Student: The target is a tetratricopeptide repeat protein from the Bacteroidota/Chlorobiota group: MQNTRLEQLKQYLLNEPDDSFLKYAIATEYIKLDQLDEALNYFTELVTTDENYVGTYYHLGKLYEKLSKKDDAEATYKKGLMIARKAGKMHAAAELQQALNSVLGLDYEDD

The starting binder is this nanobody: QVQLVESGGGLVQAGDSLRLSCAASGLTFSNSAMGWFRQAPGREREFVASISDDGTTSYGTDSVKGRFAISRDNAKNTMYLQMNSLKPEDTAVYYCAAIIQSPGFIPDLYWGQGTQVTVSS

Structure prediction before any mutation:
Amino acid sequence: MQNTRLEQLKQYLLNEPDDSFLKYAIATEYIKLDQLDEALNYFTELVTTDENYVGTYYHLGKLYEKLSKKDDAEATYKKGLMIARKAGKMHAAAELQQALNSVLGLDYEDD
Amino acid sequence: QVQLVESGGGLVQAGDSLRLSCAASGLTFSNSAMGWFRQAPGREREFVASISDDGTTSYGTDSVKGRFAISRDNAKNTMYLQMNSLKPEDTAVYYCAAIIQSPGFIPDLYWGQGTQVTVSS
Repeated sequence: MQNTRLEQLKQYLLNEPDDSFLKYAIATEYIKLDQLDEALNYFTELVTTDENYVGTYYHLGKLYEKLSKKDDAEATYKKGLMIARKAGKMHAAAELQQALNSVLGLDYEDD
Repeated sequence: QVQLVESGGGLVQAGDSLRLSCAASGLTFSNSAMGWFRQAPGREREFVASISDDGTTSYGTDSVKGRFAISRDNAKNTMYLQMNSLKPEDTAVYYCAAIIQSPGFIPDLYWGQGTQVTVSS
């Protein structure tokens, strides 16, 4: 099995079950393993307990798109965009804006 | 490629302070969440602290929360761990870790090589 990193991260989380960094790390390992429902569980818990964890919103939105849940993806990107702008994270905000435009069908090449 | 390099470890006495640094390269640091872990001899690696890209912090145990402070300097691509009131139980190899969330990278967790902290009684 090529998921030894995942098992280590889960052991760390047992010692600090509410840590946002560990939840994020576990969710990204599940994405790499294509276990999307497990990744969704960790990301949705993360935004519930730590809504200011800006890095979550991009990947959660992309996960919703993979699951054909475009309305949830749009809502996720909009929330993440608001949080990123409030925090002054302009690079993250730009990435979220692009993702939002794409899911809304507003994605045009610059001419 | 992604590189995380810890420094600032050493031998100190109980009650002393020590500041660890983690210099990062090969990633967009301002968009990365960072963390510190430690591993004492014969024990499992444990979570110490994390800091999000927006500066929100989390700590692994109550004794760490009162004594350790994690911070970041995005201009220097560096994360820090200020360790105060050190105890022999803090003796460990300290590792930094990073989560990369940029669209140009596969979501992943990256580790440094570690720096030794030894606290004598």

What is the site like?

Tutor: It is mostly helical, with aromatic target residues such as Phe21, Tyr24 and Tyr53 among charged ones such as Asp19, Glu29 and Lys32. Numbering is sequential along each chain, without an antibody scheme. All structures and outcomes here are computed predictions, not measurements.

Student: What does S50N+S58N+L109D do?

Tutor: These positions lie in binding loops CDR2 and CDR3, with unknown contacts because the starting nanobody has no reliable pose. Predicted affinity decreases. The pose stays uncertain, offering no explanation, and the start remains the working design.

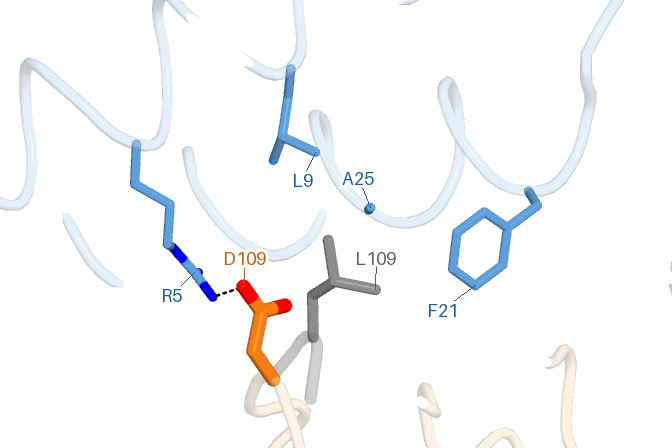
L109D is shown with the old side chain gray, the new one orange, and target Arg5, Leu9, Phe21 and Ala25 blue. Here and below, any dashes link polar atoms that lie close in one sampled model; the discussion ignores those that don't recur across predictions.

Student: And D53W+S58N+Q101L, in the same loops?

Tutor: It is predicted to bind far better and becomes the working design. A definite pose appears: Trp53 rests against target Tyr53, Asn58 hydrogen-bonds to target Asp19, and Leu101 nestles among target Tyr24, Phe43, Tyr53, Gly55 and His59. Burying hydrophobic side chains against aromatic rings probably helps, though this design alone cannot divide the credit.

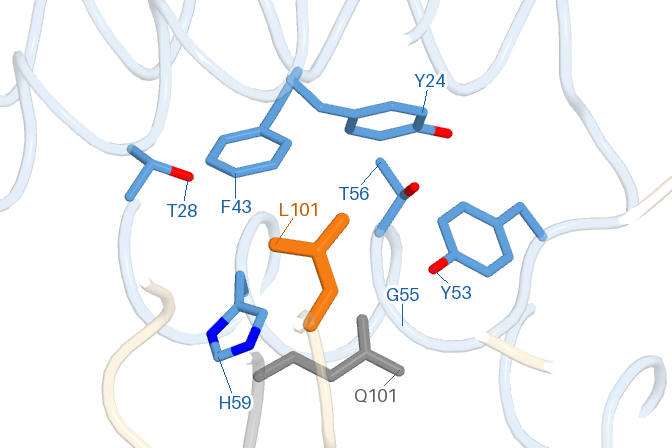
Q101L is shown among target Tyr24, Phe43, Tyr53, Gly55 and His59.

Student: What about I99Y?

Tutor: Ile99, in CDR3, lies against target Phe21, Tyr24 and Ala25. Predicted affinity drops sharply, and the nanobody can no longer be placed reliably. Tyrosine is probably too large for that space.

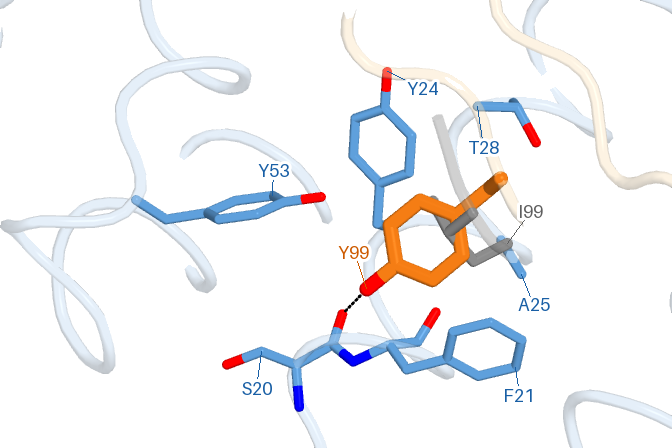
I99Y is shown beside target Phe21, Tyr24 and Ala25.

Student: How does S102D fare?

Tutor: Ser102, in CDR3, only grazes target His59. The change is expected to help and joins the working design. Aspartate makes the same faint contact, so the contacts do not explain the gain.

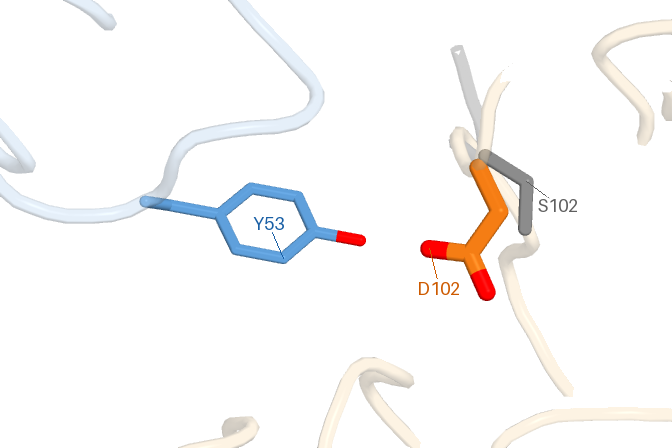
S102D is shown with target Tyr53.

Student: What happens with A33M+G35F+N58F?

Tutor: In CDR1, Ala33 contacts target Phe21 and Gly35 brushes it, while Asn58 meets target Asp19. The design is predicted to bind far worse, with no dependable pose. The added bulk may crowd the interface, but no single change can be blamed.

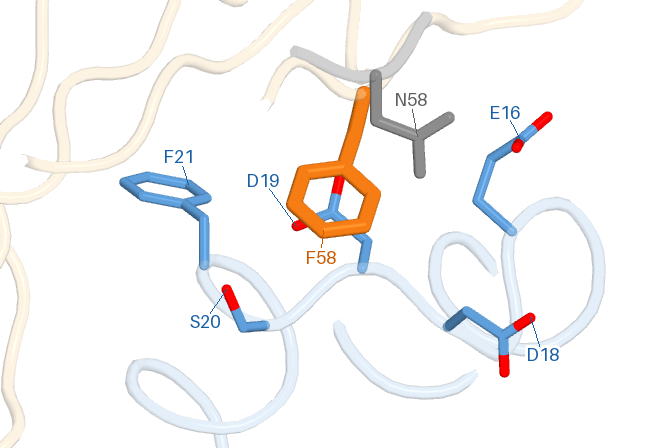
N58F is laid onto the earlier design's pose, near target Glu16, Asp19 and Phe21.

Student: And L101Q?

Tutor: This restores glutamine where Leu101 touches target Tyr24, Tyr53, Gly55 and His59, with a backbone hydrogen bond to that histidine. Predicted affinity falls steeply, and the pose becomes uncertain. This isolates the leucine's importance, likely because a polar amide is costly to bury among those rings.

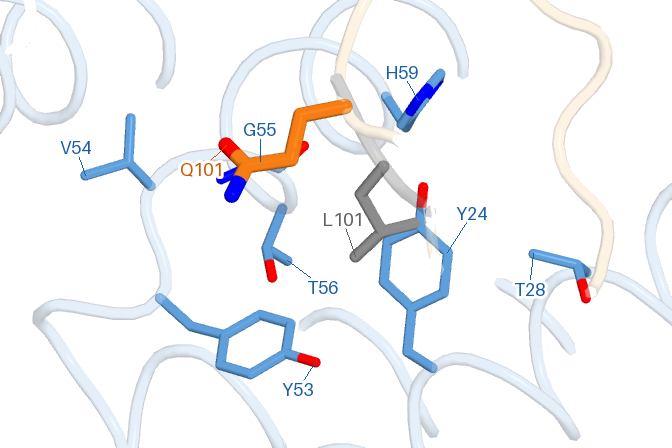
L101Q is shown among target Tyr24, Tyr53, Gly55 and His59.

Student: What about L101F+D108N+L109Y?

Tutor: Besides Leu101, this replaces two other CDR3 residues: Asp108, which forms a salt bridge with target Lys32 near the like-charged target Glu29, and Leu109, which touches target Phe21. It is expected to hurt greatly. Phe101 sits against target Gly55, Tyr58, Ala92 and Glu95, Asn108 loses the bridge, and Tyr109 hydrogen-bonds to target Glu29. Contacts come and go elsewhere too, including the loss of Trp53's hydrogen bond to target Asp50. The larger rings may push the nanobody into a poorer arrangement.

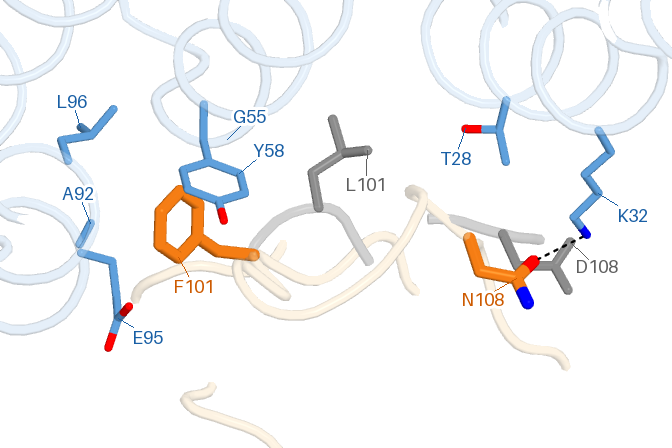
L101F+D108N is shown with target Lys32, Gly55, Tyr58, Ala92 and Glu95.

Student: What does Y59K+A97V+D102H do?

Tutor: Tyr59 in CDR2, and Ala97 and Asp102 in CDR3, only skim target Glu16, Phe21 and His59, respectively. Predicted affinity decreases greatly, and no trustworthy pose remains. Such light contacts do not explain the loss; altered loop shape is one possibility.

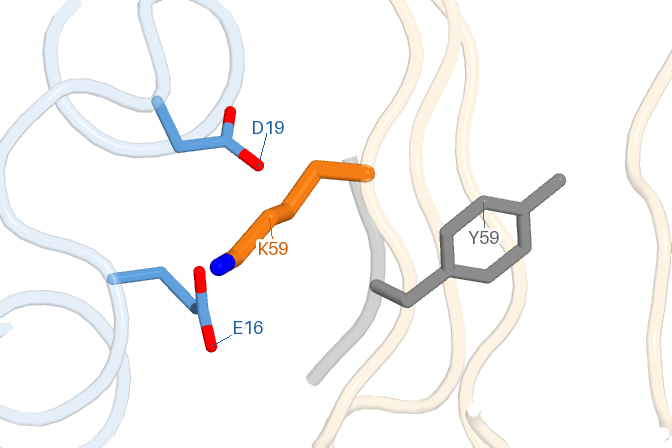
Y59K is laid onto the earlier design's pose, near target Glu16 and Asp19.

Student: And I99V+P103I+L109I, all in CDR3?

Tutor: Ile99 touches target Phe21, Tyr24 and Ala25, Pro103 meets target Tyr58 and Glu95, and Leu109 touches target Phe21. This is predicted to bind worse. Val99 and Ile103 keep those partners, the latter adding target Ala92, but Ile109 moves to target Ala25 and Glu29, and Leu101 loses target Gly55. Shape may matter even among hydrophobic residues, though the individual effects are unresolved.

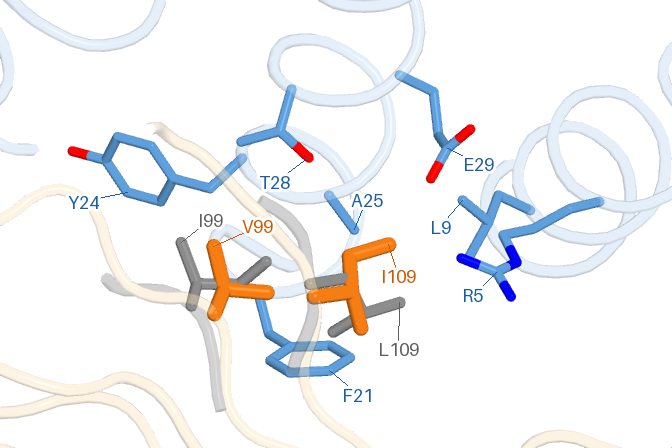
I99V+L109I is shown with target Phe21, Tyr24, Ala25 and Glu29.

Student: How about N31T+S50I+L109R?

Tutor: Asn31, in CDR1, hydrogen-bonds to target Lys89 and has a backbone hydrogen bond with target Tyr53. Ser50 hydrogen-bonds to target Asp19 and, like Leu109, contacts target Phe21. Predicted binding is far worse, with no settled pose. Lost hydrogen bonds or a charge beside that ring could each contribute.

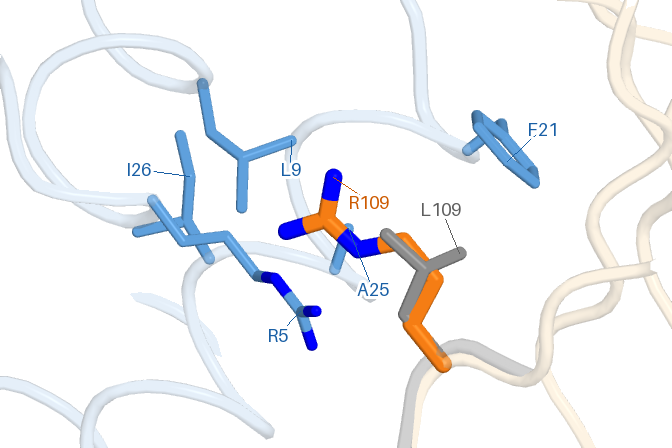
L109R is laid onto the earlier design's pose, near target Arg5, Leu9, Phe21 and Ala25.

Student: What comes of M34F+S50K+D102G?

Tutor: Met34, in CDR1, brushes target Phe21, Ser50 sits by target Asp19 and Phe21, and Asp102 grazes target His59. The combination is expected to hurt badly and leaves the pose unclear. Lysine may not fit at position 50, and glycine may loosen CDR3.

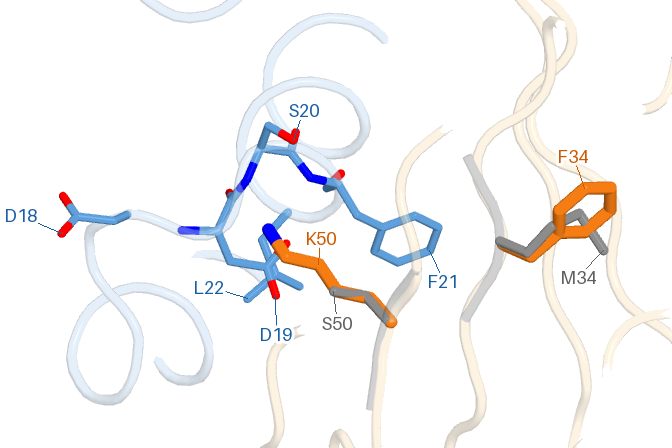
S50K+M34F is laid onto the earlier design's pose, near target Asp19, Phe21 and Leu22.

Student: And W53E+N58S+D102S?

Tutor: Trp53 lies against target Asn52 and Tyr53 and hydrogen-bonds to target Asp50. Asn58 meets target Asp19, and Asp102 skims target His59. Predicted affinity decreases sharply. Ser58 hydrogen-bonds to target Asp19, but Glu53 hardly reaches the target, Ser102 has no lasting contact, and Asn31 loses its hydrogen bonds. Removing the tryptophan ring plausibly matters, although the design also undoes the helpful S102D.

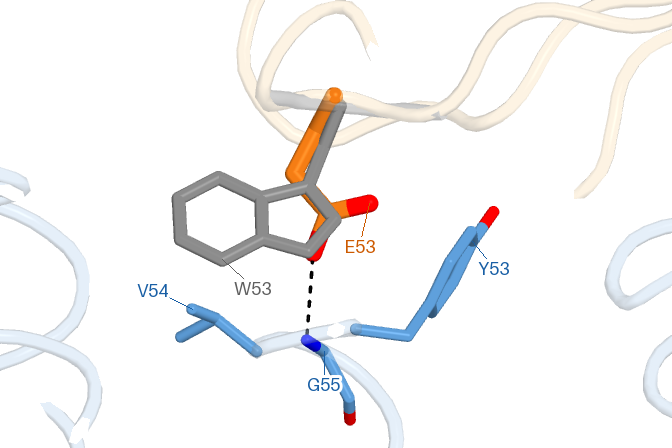
W53E is shown near target Tyr53, Val54 and Gly55, with the old binder laid onto the new pose.

Student: What does S50R do alone?

Tutor: It replaces the serine touching target Asp19 and Phe21. The design is predicted to bind far worse and has no convincing pose. Arginine could in principle pair with the aspartate, but there is probably too little room.

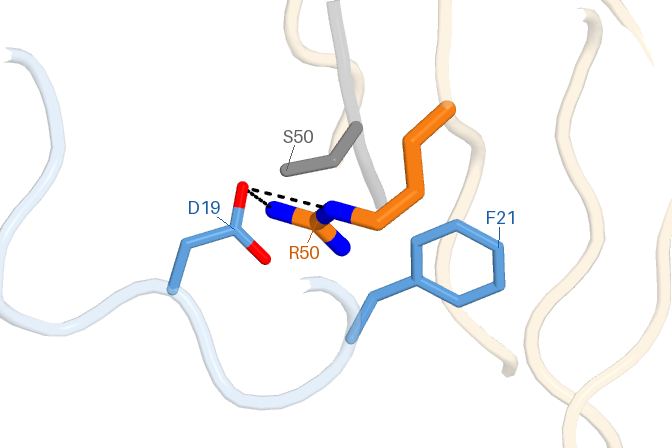
S50R is shown beside target Asp19 and Phe21.

Student: And D108N alone?

Tutor: Asp108 pairs with target Lys32 while sitting near target Glu29. Predicted affinity is essentially unchanged, so the working design keeps aspartate. Asn108 hydrogen-bonds to that lysine, and some other contacts shift, including the loss of binder Lys65's salt bridge to target Glu16. Removing the charge may give up attraction and relieve repulsion about equally.

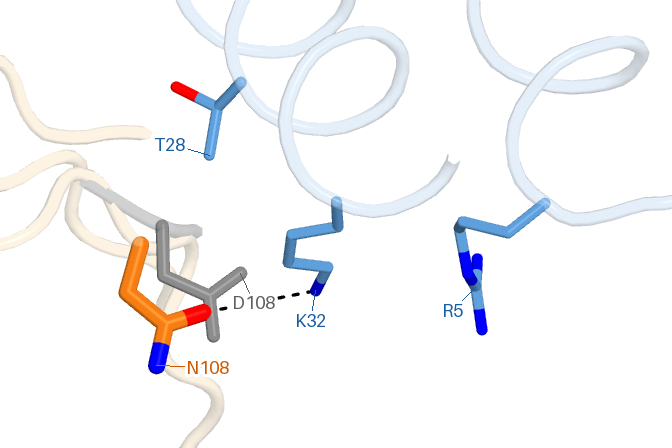
D108N is shown with target Arg5, Thr28 and Lys32.

Student: What about A33L?

Tutor: Ala33, in CDR1, touches target Phe21. Predicted affinity increases, and the working design takes the change. Leu33 keeps that contact and also reaches target Tyr24 and Tyr53, probably filling spare room among the rings. The earlier methionine here comes with other changes, so its own effect is unknown.

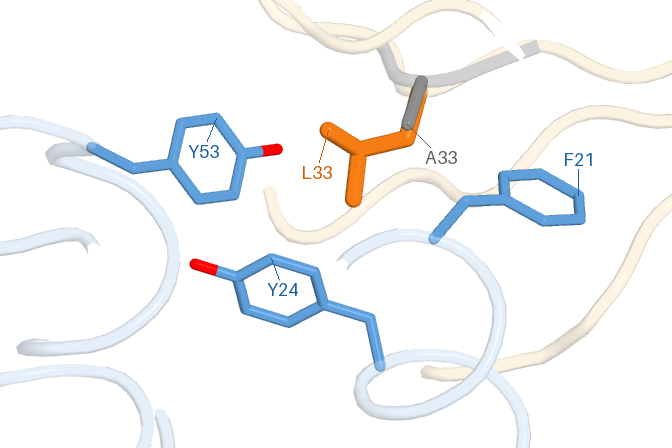
A33L is shown among target Phe21, Tyr24 and Tyr53.

Student: How does S50W fare?

Tutor: Ser50 still hydrogen-bonds to target Asp19 and touches target Phe21. The change is expected to hurt greatly. Trp50 keeps both interactions and adds target Leu22, and Asn58 gains a hydrogen bond to target Asp19, but framework Phe37 loses target Tyr12. The bulky ring may disturb how the nanobody sits, despite its extra contacts.

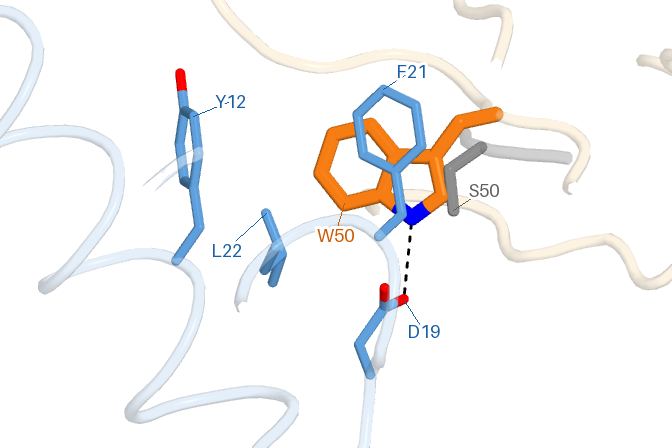
S50W is shown with target Tyr12, Asp19, Phe21 and Leu22.

Student: Which design is best overall?

Tutor: A33L+D53W+S58N+Q101L+S102D has a confidently modelled interface and is predicted to bind far better than the start. Its sequence is: QVQLVESGGGLVQAGDSLRLSCAASGLTFSNSLMGWFRQAPGREREFVASISWDGTTNYGTDSVKGRFAISRDNAKNTMYLQMNSLKPEDTAVYYCAAIILDPGFIPDLYWGQGTQVTVSS

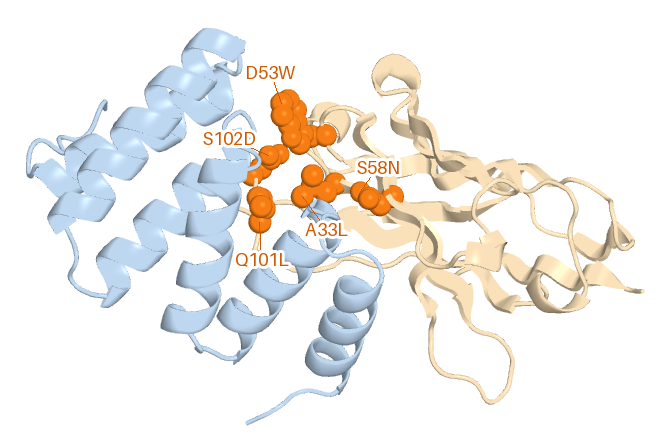
The final complex shows the target pale blue, the binder pale orange, and side chains that differ from the start as orange spheres.

Student: So what does this target want from a binder?

Tutor: The predictions favor well-fitted aliphatic side chains against target Phe21, Tyr24 and Tyr53. Single changes support binder Leu33, Ile99 and Leu101. Trp53 and Leu109 extend that cover, though their evidence comes only from combined changes. Framework Phe37 and Phe47 add contacts with target Tyr12 and Phe21.

Around this core, the predictions favor a small polar Ser50 beside target Asp19, and aspartate over serine at 102 for unclear reasons. Asn31 supplies hydrogen bonds, and either aspartate or asparagine at 108 suits target Lys32. They disfavor bulky residues at binder position 50, tyrosine at 99 and glutamine at 101.